# Fitting a nanobody to a PqqD family protein

A binder for this site on a PqqD family protein from Microbacteriaceae faces several kinds of chemistry at once. Nonpolar side chains cluster between helices, a strand offers backbone hydrogen bonds, and acidic and basic residues sit close together nearby. A side chain that suits one neighbor can easily repel the next.

The binder is a 125-residue nanobody. All structures and changes in binding described here are computed, with none measured experimentally.

Target sequence: MTRLRPASGVAVVEEGGVVYAASLPDGPIVVLDGGAAAIWVEALDGPRSTLADRVAAITDAAVGDIRADVESFVDELVRRGLLTEREPDRDRSAAARG

Starting nanobody: QVQLVESGGGSVQAGGSLRLSCAASGKLVRIYVLGWFRQAPGKEREGVAALSTDDGSTYYADSVKGRFTVSLDNAKNTVYLQMNSLKPEDTALYYCAAEVLVPIPTLDLGEYDYWGQGTQVTVSA

Folding the sequences together gives this model.
């Protein structure tokens, strides 16, 4: 089961249902609202394998209608360096506690 | 996922006009910026015009200012590129692109997250 988390050096602020994220120090401010914010929040709150189902529940959407969009958007957040897929085992046991 | 479908390309003599359309659809994510890019044979893809869906602000490449106008029909989620006073050097494959993360209009290709397949514009002397 892959878990998602903010990539190293990403600052995140949640305000009024909107997620603001930036890869410090020079990255642009990314603005996630509506469905994009739901994807971000749910990506951090559970395994990726159930992400689309959890987003569908929050947005009152049929999961079959949005699954591809959810997966594509997460891939884009990873490509942009905002989220990372890491096994939670080695980094947690060695240094920082998340 | 965001899908972008261009239309309106074709052949025209220099001095003529064409209007390109790009139908944009996004089910879950908002499109902040819609842009037009072009690529002539043997050249790098370059920005032409961009429009913010939030405030309608626009940005144009110097080579097209005064000749091209980008506009948006919010009801149809369709961006247009009105191209007037066309020149042979405007000949290119024209692409529509969408930015869904950063709400700032730009001609920087790296800021665009989704791309259409392109529509050919050919301007003969």
């Amino acid at each position: 089961m892959t878990r998602l988390r903010p990539a190293s050096g990403v600052a995140v602020v949640e305000e009024g249902g909107v997620v603001y994220a930036a890869s410090l120090p020079d990255g642009p401010i990314v603005v996630l609202d509506g469905g994009a914010a739901a994807i971000w929040v749910e990506a951090l709150d559970g395994p990726r394998s159930t992400l689309a189902d959890r987003v569908a529940a929050i947005t009152d959407a049929a999961v079959g209608d949005i699954r591809a969009d959810v997966e594509s958007f997460v891939d884009e957040l990873v490509r942009r360096g905002l989220l990372t897929e890491r096994e939670p085992d080695r980094d947690r046991s060695a240094a920082a506690r998340g | 996922q965001v899908q972008l479908v261009e239309s309106g390309g074709g052949s025209v003599q220099a001095g003529g006009s064409l209007r390109l359309s790009c139908a944009a659809s996004g089910k879950l994510v908002r499109i902040y910026v819609l842009g037009w890019f072009r690529q002539a044979p043997g050249k790098e893809r370059e920005g032409v015009a961009a429009l913010s869906t939030d405030d309608g602000s626009t940005y144009y490449a110097d080579s097209v200012k005064g000749r091209f106008t980008v506009s948006l029909d919010n009801a149809k989620n369709t961006v247009y590129l009105q191209m007037n006073s066309l020149k042979p050097e405007d000949t290119a494959l024209y692409y529509c692109a969408a930015e869904v993360l950063v709400p700032i209009p730009t001609l920087d290709l790296g800021e665009y997250d989704y791309w259409g397949q392109g529509t050919q514009v050919t301007v003969s002397a």

Numbering runs sequentially along each chain and follows no antibody scheme. The starting model binds mainly through two loops. CDR1 reaches the target's Gly35, Ile66 and Phe73, while CDR3 meets the strand around Val31 and the helix carrying Glu76 and Arg80. Each candidate is built from, and compared with, the best design so far, which we call the parent sequence.

## L101I

With L101I in place, predicted binding falls. The binder's Leu101, in CDR3, rests against the target's Val30, Phe73 and Arg80, and its backbone hydrogen-bonds to that of Val31. The isoleucine candidate has no reliable bound model. Isoleucine is equally nonpolar but branches closer to the backbone, so shape may be the problem.

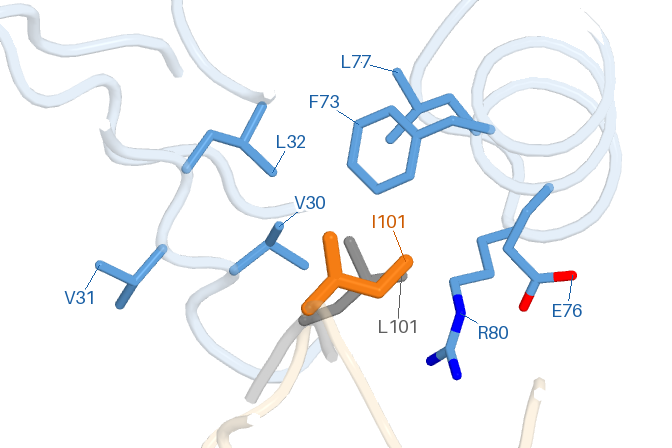
L101I near the target's Val30, Val31, Phe73 and Arg80, with the old side chain in gray, the new one in orange and target residues in blue. Throughout, dashed lines are the polar contacts of just the one model drawn; a bond that most other predictions lack is treated as absent in the text.

## P103T

Our calculations indicate that P103T disfavors complex formation. Pro103, also in CDR3, lies against the target's Val31, and with threonine the binder's placement becomes uncertain. Proline's ring restricts the backbone, so replacing it could loosen the loop.

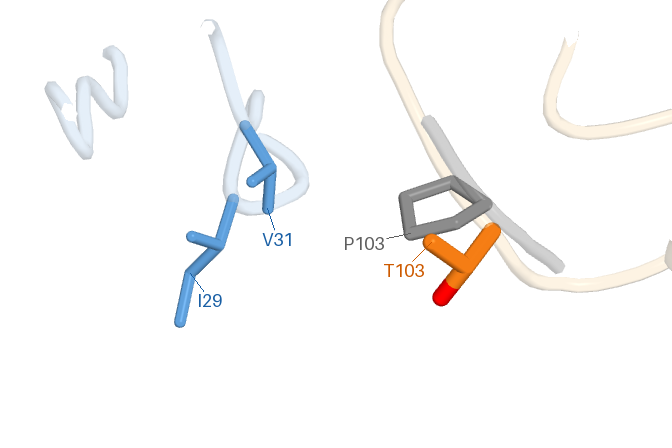
P103T beside the target's Ile29 and Val31.

## L28Y

Here's the deal with L28Y: it is predicted to bind worse. Leu28 in CDR1 nestles against the target's Gly35 and Ile66, on the helical part of the site. No dependable complex emerges with tyrosine, whose broad, rigid ring may not fit the space that leucine occupies.

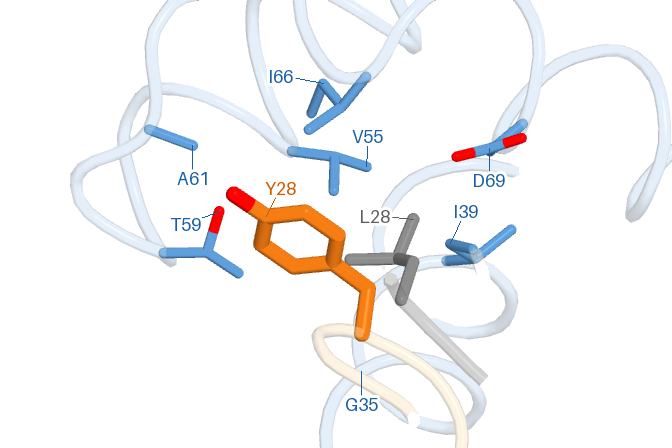
L28Y among the target's Gly35, Ile39, Ile66 and Asp69.

## P103E

In this binder, P103E reduces predicted binding. It replaces the nonpolar ring touching the target's Val31 with a flexible acid, and the calculations cannot settle on a bound arrangement. As with threonine, the loss of proline's shape may matter.

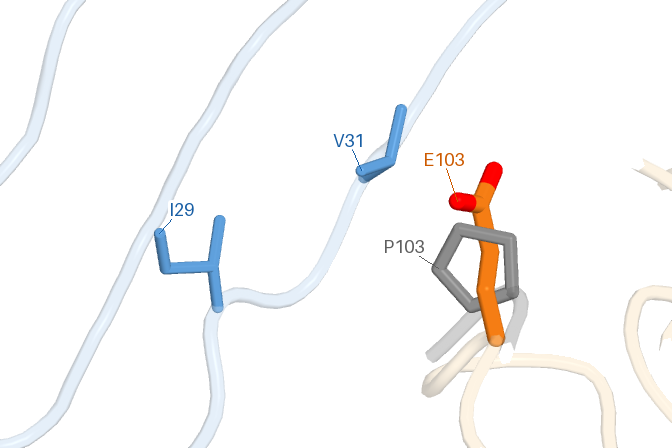
P103E with the target's Ile29 and Val31.

## L28W

A quick look at L28W suggests that it hurts modelled binding. Tryptophan would have to take leucine's place against the target's Gly35 and Ile66, but no trustworthy model results. Both aromatics lose ground, which hints at limited room. The starting design remains the parent sequence.

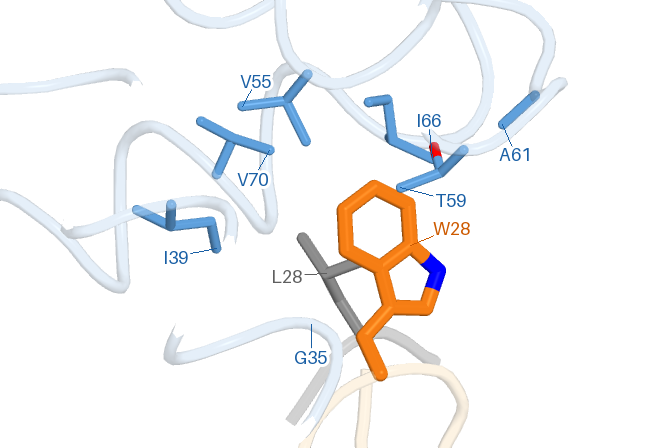
L28W near the target's Gly35, Ile39, Ile66 and Val70.

## E99D

With E99D, the binder may well hold the target more tightly, according to the prediction. Glu99 in CDR3 has no lasting contact with the target, and the shorter Asp99 only grazes Arg80. The gains appear elsewhere: the binder's Val102 now meets the target's Val30, and its Tyr114 hydrogen-bonds to Ser72. Shortening the acid perhaps lets the loop settle differently. This candidate becomes the parent sequence.

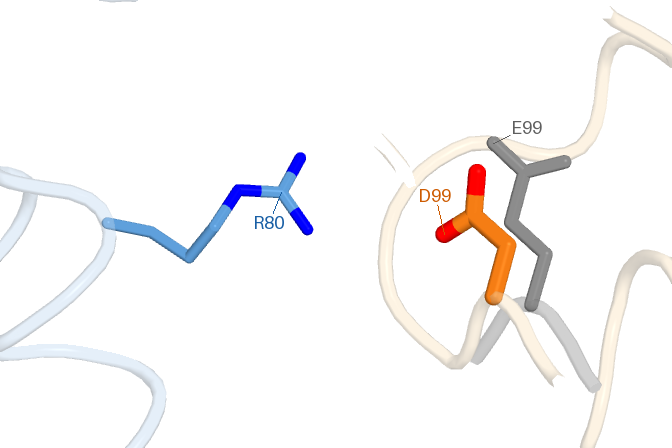
E99D and the target's Arg80.

## E111L

With E111L in place, predicted binding stays about level. Glu111 in CDR3 forms both a salt bridge and a backbone hydrogen bond with the target's Arg80. Leucine keeps only the hydrogen bond, and the binder's Val102 loses touch with Val30. The salt bridge seems to be worth little, perhaps because water competes for the charges. The parent sequence keeps Glu111.

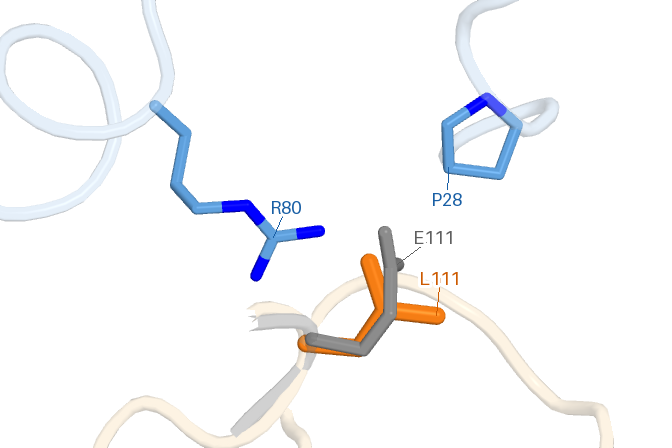
E111L near the target's Pro28 and Arg80.

## Y32K, T106S and G110S

Our calculations indicate that Y32K, T106S and G110S together favor complex formation. In CDR1, Lys32 preserves tyrosine's packing against the target's Val31 and its hydrogen bond to that residue's backbone, while adding a salt bridge to Asp33. In CDR3, position 106 has no stable contact before or after, and position 110 still just brushes Arg80. The binder's Asp99 also gains a salt bridge to Arg80.

The new charge pairs are plausible contributors, but no substitution is tested alone, so the credit stays with the group. All three are carried forward.

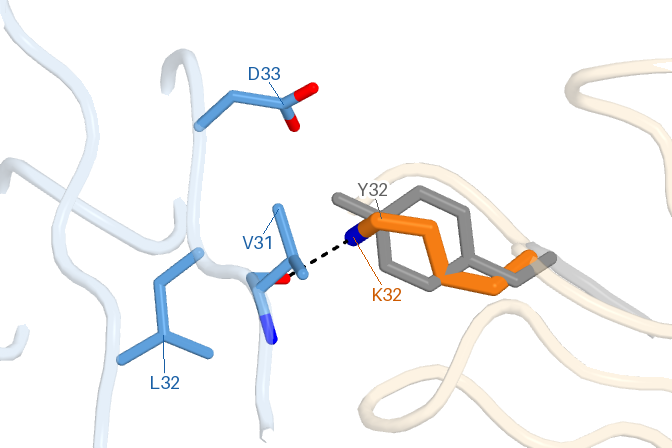
Y32K beside the target's Val31, Leu32 and Asp33.

## L28P

The story with L28P is that predicted binding is far worse. In the current parent sequence, Leu28 touches the target's Ile39 as well as Gly35 and Ile66. The proline candidate cannot be placed with confidence. Proline lacks leucine's reach and constrains the backbone, and either could disrupt CDR1's fit.

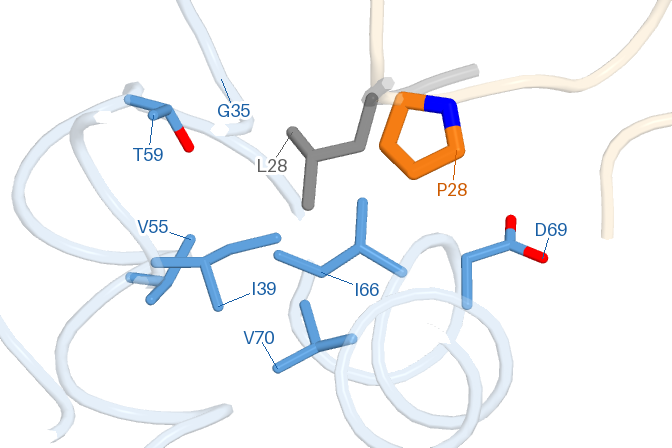
L28P among the target's Gly35, Ile39 and Ile66.

## L101T, D113E and Y114L

In this binder, the CDR3 substitutions L101T, D113E and Y114L sharply reduce predicted binding. In the parent sequence, Leu101 contacts the target's Val30, Phe73, Leu77 and Arg80. Asp113 forms salt bridges with Arg79 and Arg80 while pressed against the like-charged Glu76, and Tyr114 hydrogen-bonds to Ser72.

The candidate puts a smaller, polar residue at 101, lengthens the acid at 113 and removes the hydroxyl at 114. It yields no credible complex, and the blame cannot be assigned to any one substitution.

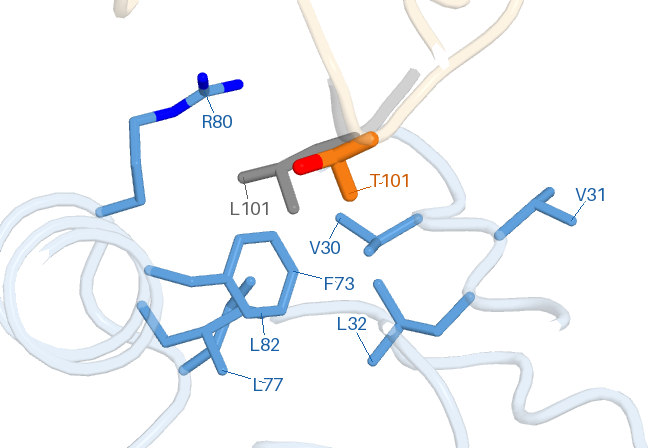
L101T, with the variant laid onto the earlier design's pose, near the target's Val30, Phe73, Leu77 and Arg80.

## E111L in the Lys32 background

At a glance, E111L now seems to help predicted binding. In this parent sequence, Glu111 already lacks its salt bridge to the target's Arg80 and makes only the backbone hydrogen bond, which leucine preserves. Removing an unpaired charge may be cheaper than removing a paired one, which could account for the difference from the earlier attempt. Yet the binder's Asp99 also loses its salt bridge to Arg80, so contacts alone do not explain the gain. Leu111 joins the parent sequence.

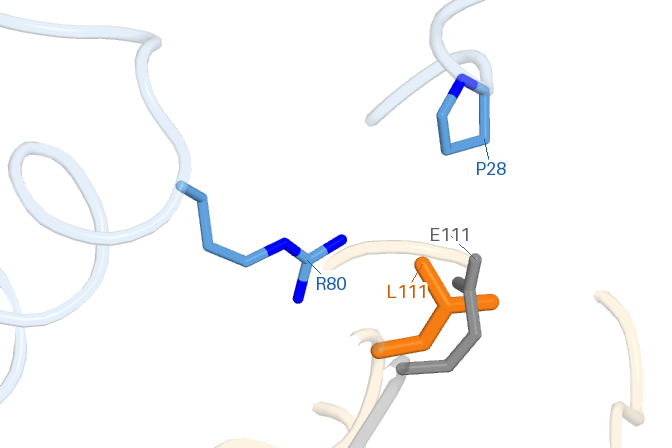
E111L with the target's Pro28 and Arg80.

## L101I in the Leu111 background

With L101I, the binder is expected to hold the target far less tightly. Leu101 still sits against the target's Val30, Phe73 and Arg80 and pairs with the Val31 backbone, and isoleucine again leaves the binding mode unresolved. A loss in two backgrounds strengthens the case that leucine's shape matters.

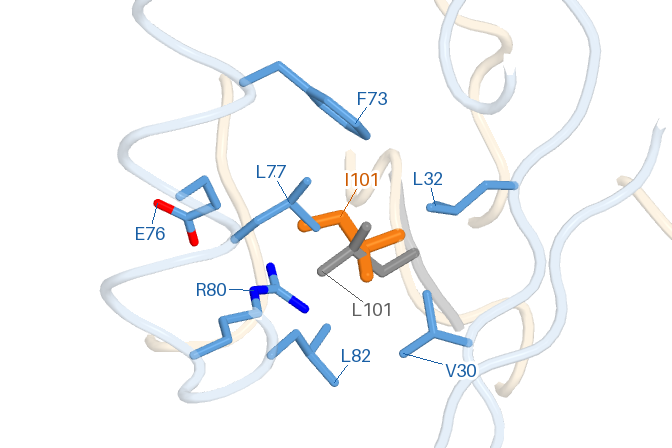
L101I amid the target's Val30, Phe73, Leu77 and Arg80.

## P103S

With P103S in place, predicted binding falls steeply. Serine gives up proline's contact with the target's Val31, and the disturbance spreads. The binder's Leu101 loses its backbone hydrogen bond to Val31 and picks up contact with Glu76, while Lys32 loses its Val31 packing and Asp33 salt bridge. Asp99 regains Arg80 but also approaches the like-charged Glu76. Proline may therefore help hold its neighbors against the strand.

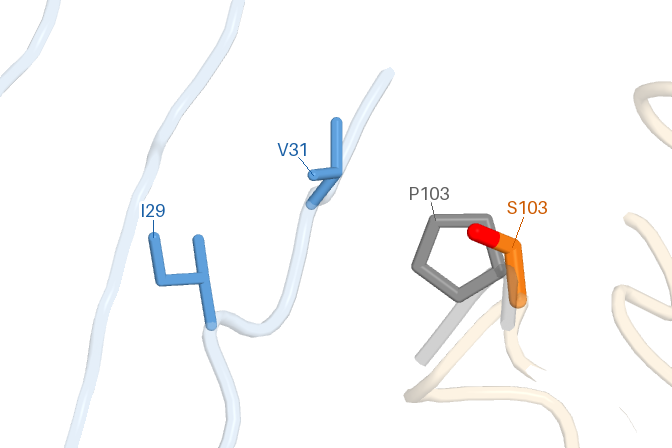
P103S next to the target's Ile29 and Val31.

## L28K

Our calculations indicate that L28K strongly disfavors complex formation. Leucine's partners on the target, Gly35, Ile39 and Ile66, are all nonpolar, and the lysine candidate has no convincing bound structure. Drawing a charge out of water into such surroundings is probably costly.

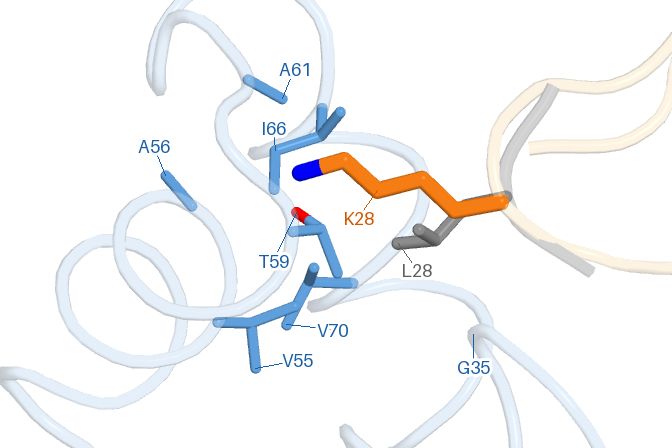
L28K, with the variant laid onto the earlier design's pose, near the target's Gly35, Val55, Thr59 and Ile66.

## P103M

As for P103M, it is predicted to bind far worse. Methionine touches the target's Val31 just as proline does, and the binder's Asp99 even recovers its salt bridge to Arg80, so the contacts do not explain the drop. What methionine shares with threonine, glutamate and serine is the absence of proline's ring, which points toward backbone rigidity.

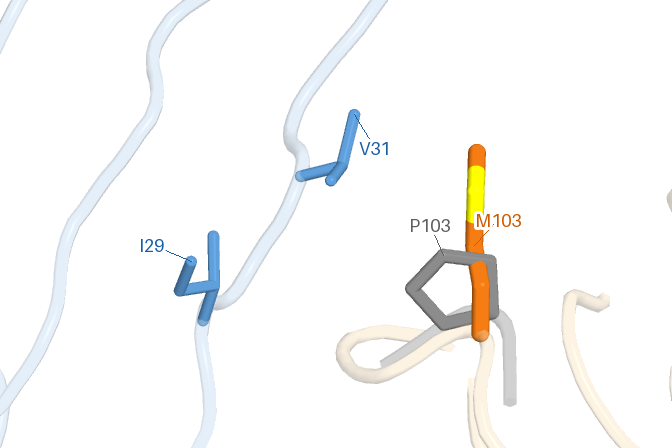
P103M alongside the target's Ile29 and Val31.

## L28M

In this binder, L28M leaves predicted binding essentially unchanged. Methionine keeps leucine's contacts with the target's Gly35 and Ile66 and trades Ile39 for Asp69. Unlike the aromatics, proline or lysine, it combines a flexible, nonpolar chain with roughly leucine's size, which may be why it is tolerated. The parent sequence retains Leu28.

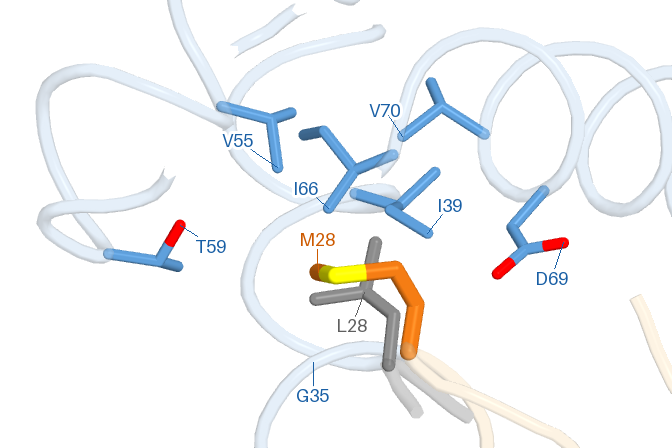
L28M among the target's Gly35, Ile39, Ile66 and Asp69.

## D113G

A quick look at D113G suggests a large gain in predicted binding. Asp113 in CDR3 forms salt bridges with the target's Arg79 and Arg80, but it also crowds Glu76, another acid. Glycine gives up both the attraction and the repulsion, making only glancing contact with Glu76 and Arg79.

Elsewhere, the binder's Asp99 pairs with Arg80, Gln1 meets Ala68 and Leu28 reaches Asp69, while Lys32 loses its Val31 packing and Asp33 salt bridge. Relief from the repulsion is a likely contributor, though glycine's small size and backbone freedom could also help. The substitution is kept.

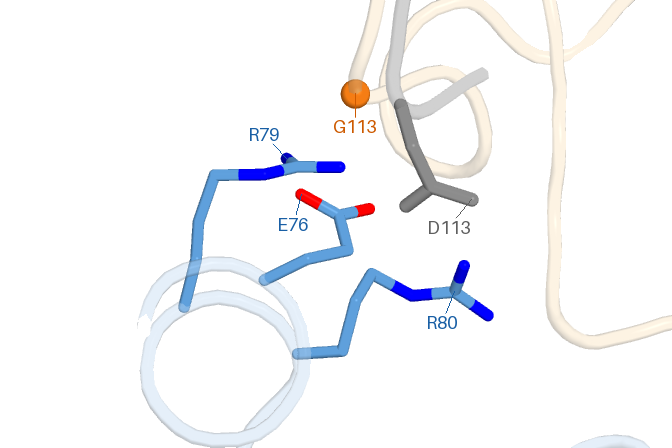
D113G with the target's Glu76, Arg79 and Arg80.

## The resulting nanobody

The best design overall carries Y32K, E99D, T106S, G110S, E111L and D113G. Its predicted binding is far better than that of the starting nanobody, and its interface is modelled with confidence.

Final sequence: QVQLVESGGGSVQAGGSLRLSCAASGKLVRIKVLGWFRQAPGKEREGVAALSTDDGSTYYADSVKGRFTVSLDNAKNTVYLQMNSLKPEDTALYYCAADVLVPIPSLDLSLYGYWGQGTQVTVSA

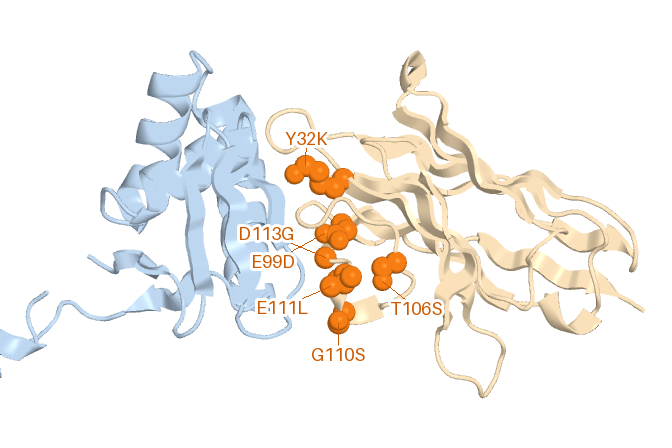
The final complex, with the target in pale blue, the binder in pale orange and side chains that differ from the start as orange spheres.

## What this target wants

The predictions favor keeping three binder positions close to their starting chemistry. Position 28 suits leucine or methionine against the target's Gly35 and Ile66, while aromatics, proline and lysine fare poorly. Position 101 favors leucine, even over isoleucine, packed among Val30, Phe73, Leu77 and Arg80 with its backbone bonded to Val31. Position 103 favors proline against Val31 over every replacement tried.

Supporting contacts in the final model come from the binder's Val29 and Val100 on the target's Phe73, Val102 on Pro28 and Val30, Arg30 with Asp33, Lys32 with the Val31 backbone and Tyr114 with Ser72.

Around the target's Arg79 and Arg80, the predictions favor using acids sparingly. The binder's Asp99 supplies the salt bridge to Arg80, and Ser110, Leu111 and Tyr112 engage the arginines through backbone hydrogen bonds. Glycine is preferred to aspartate at 113, which suggests avoiding an acid that reaches those arginines only by crowding Glu76.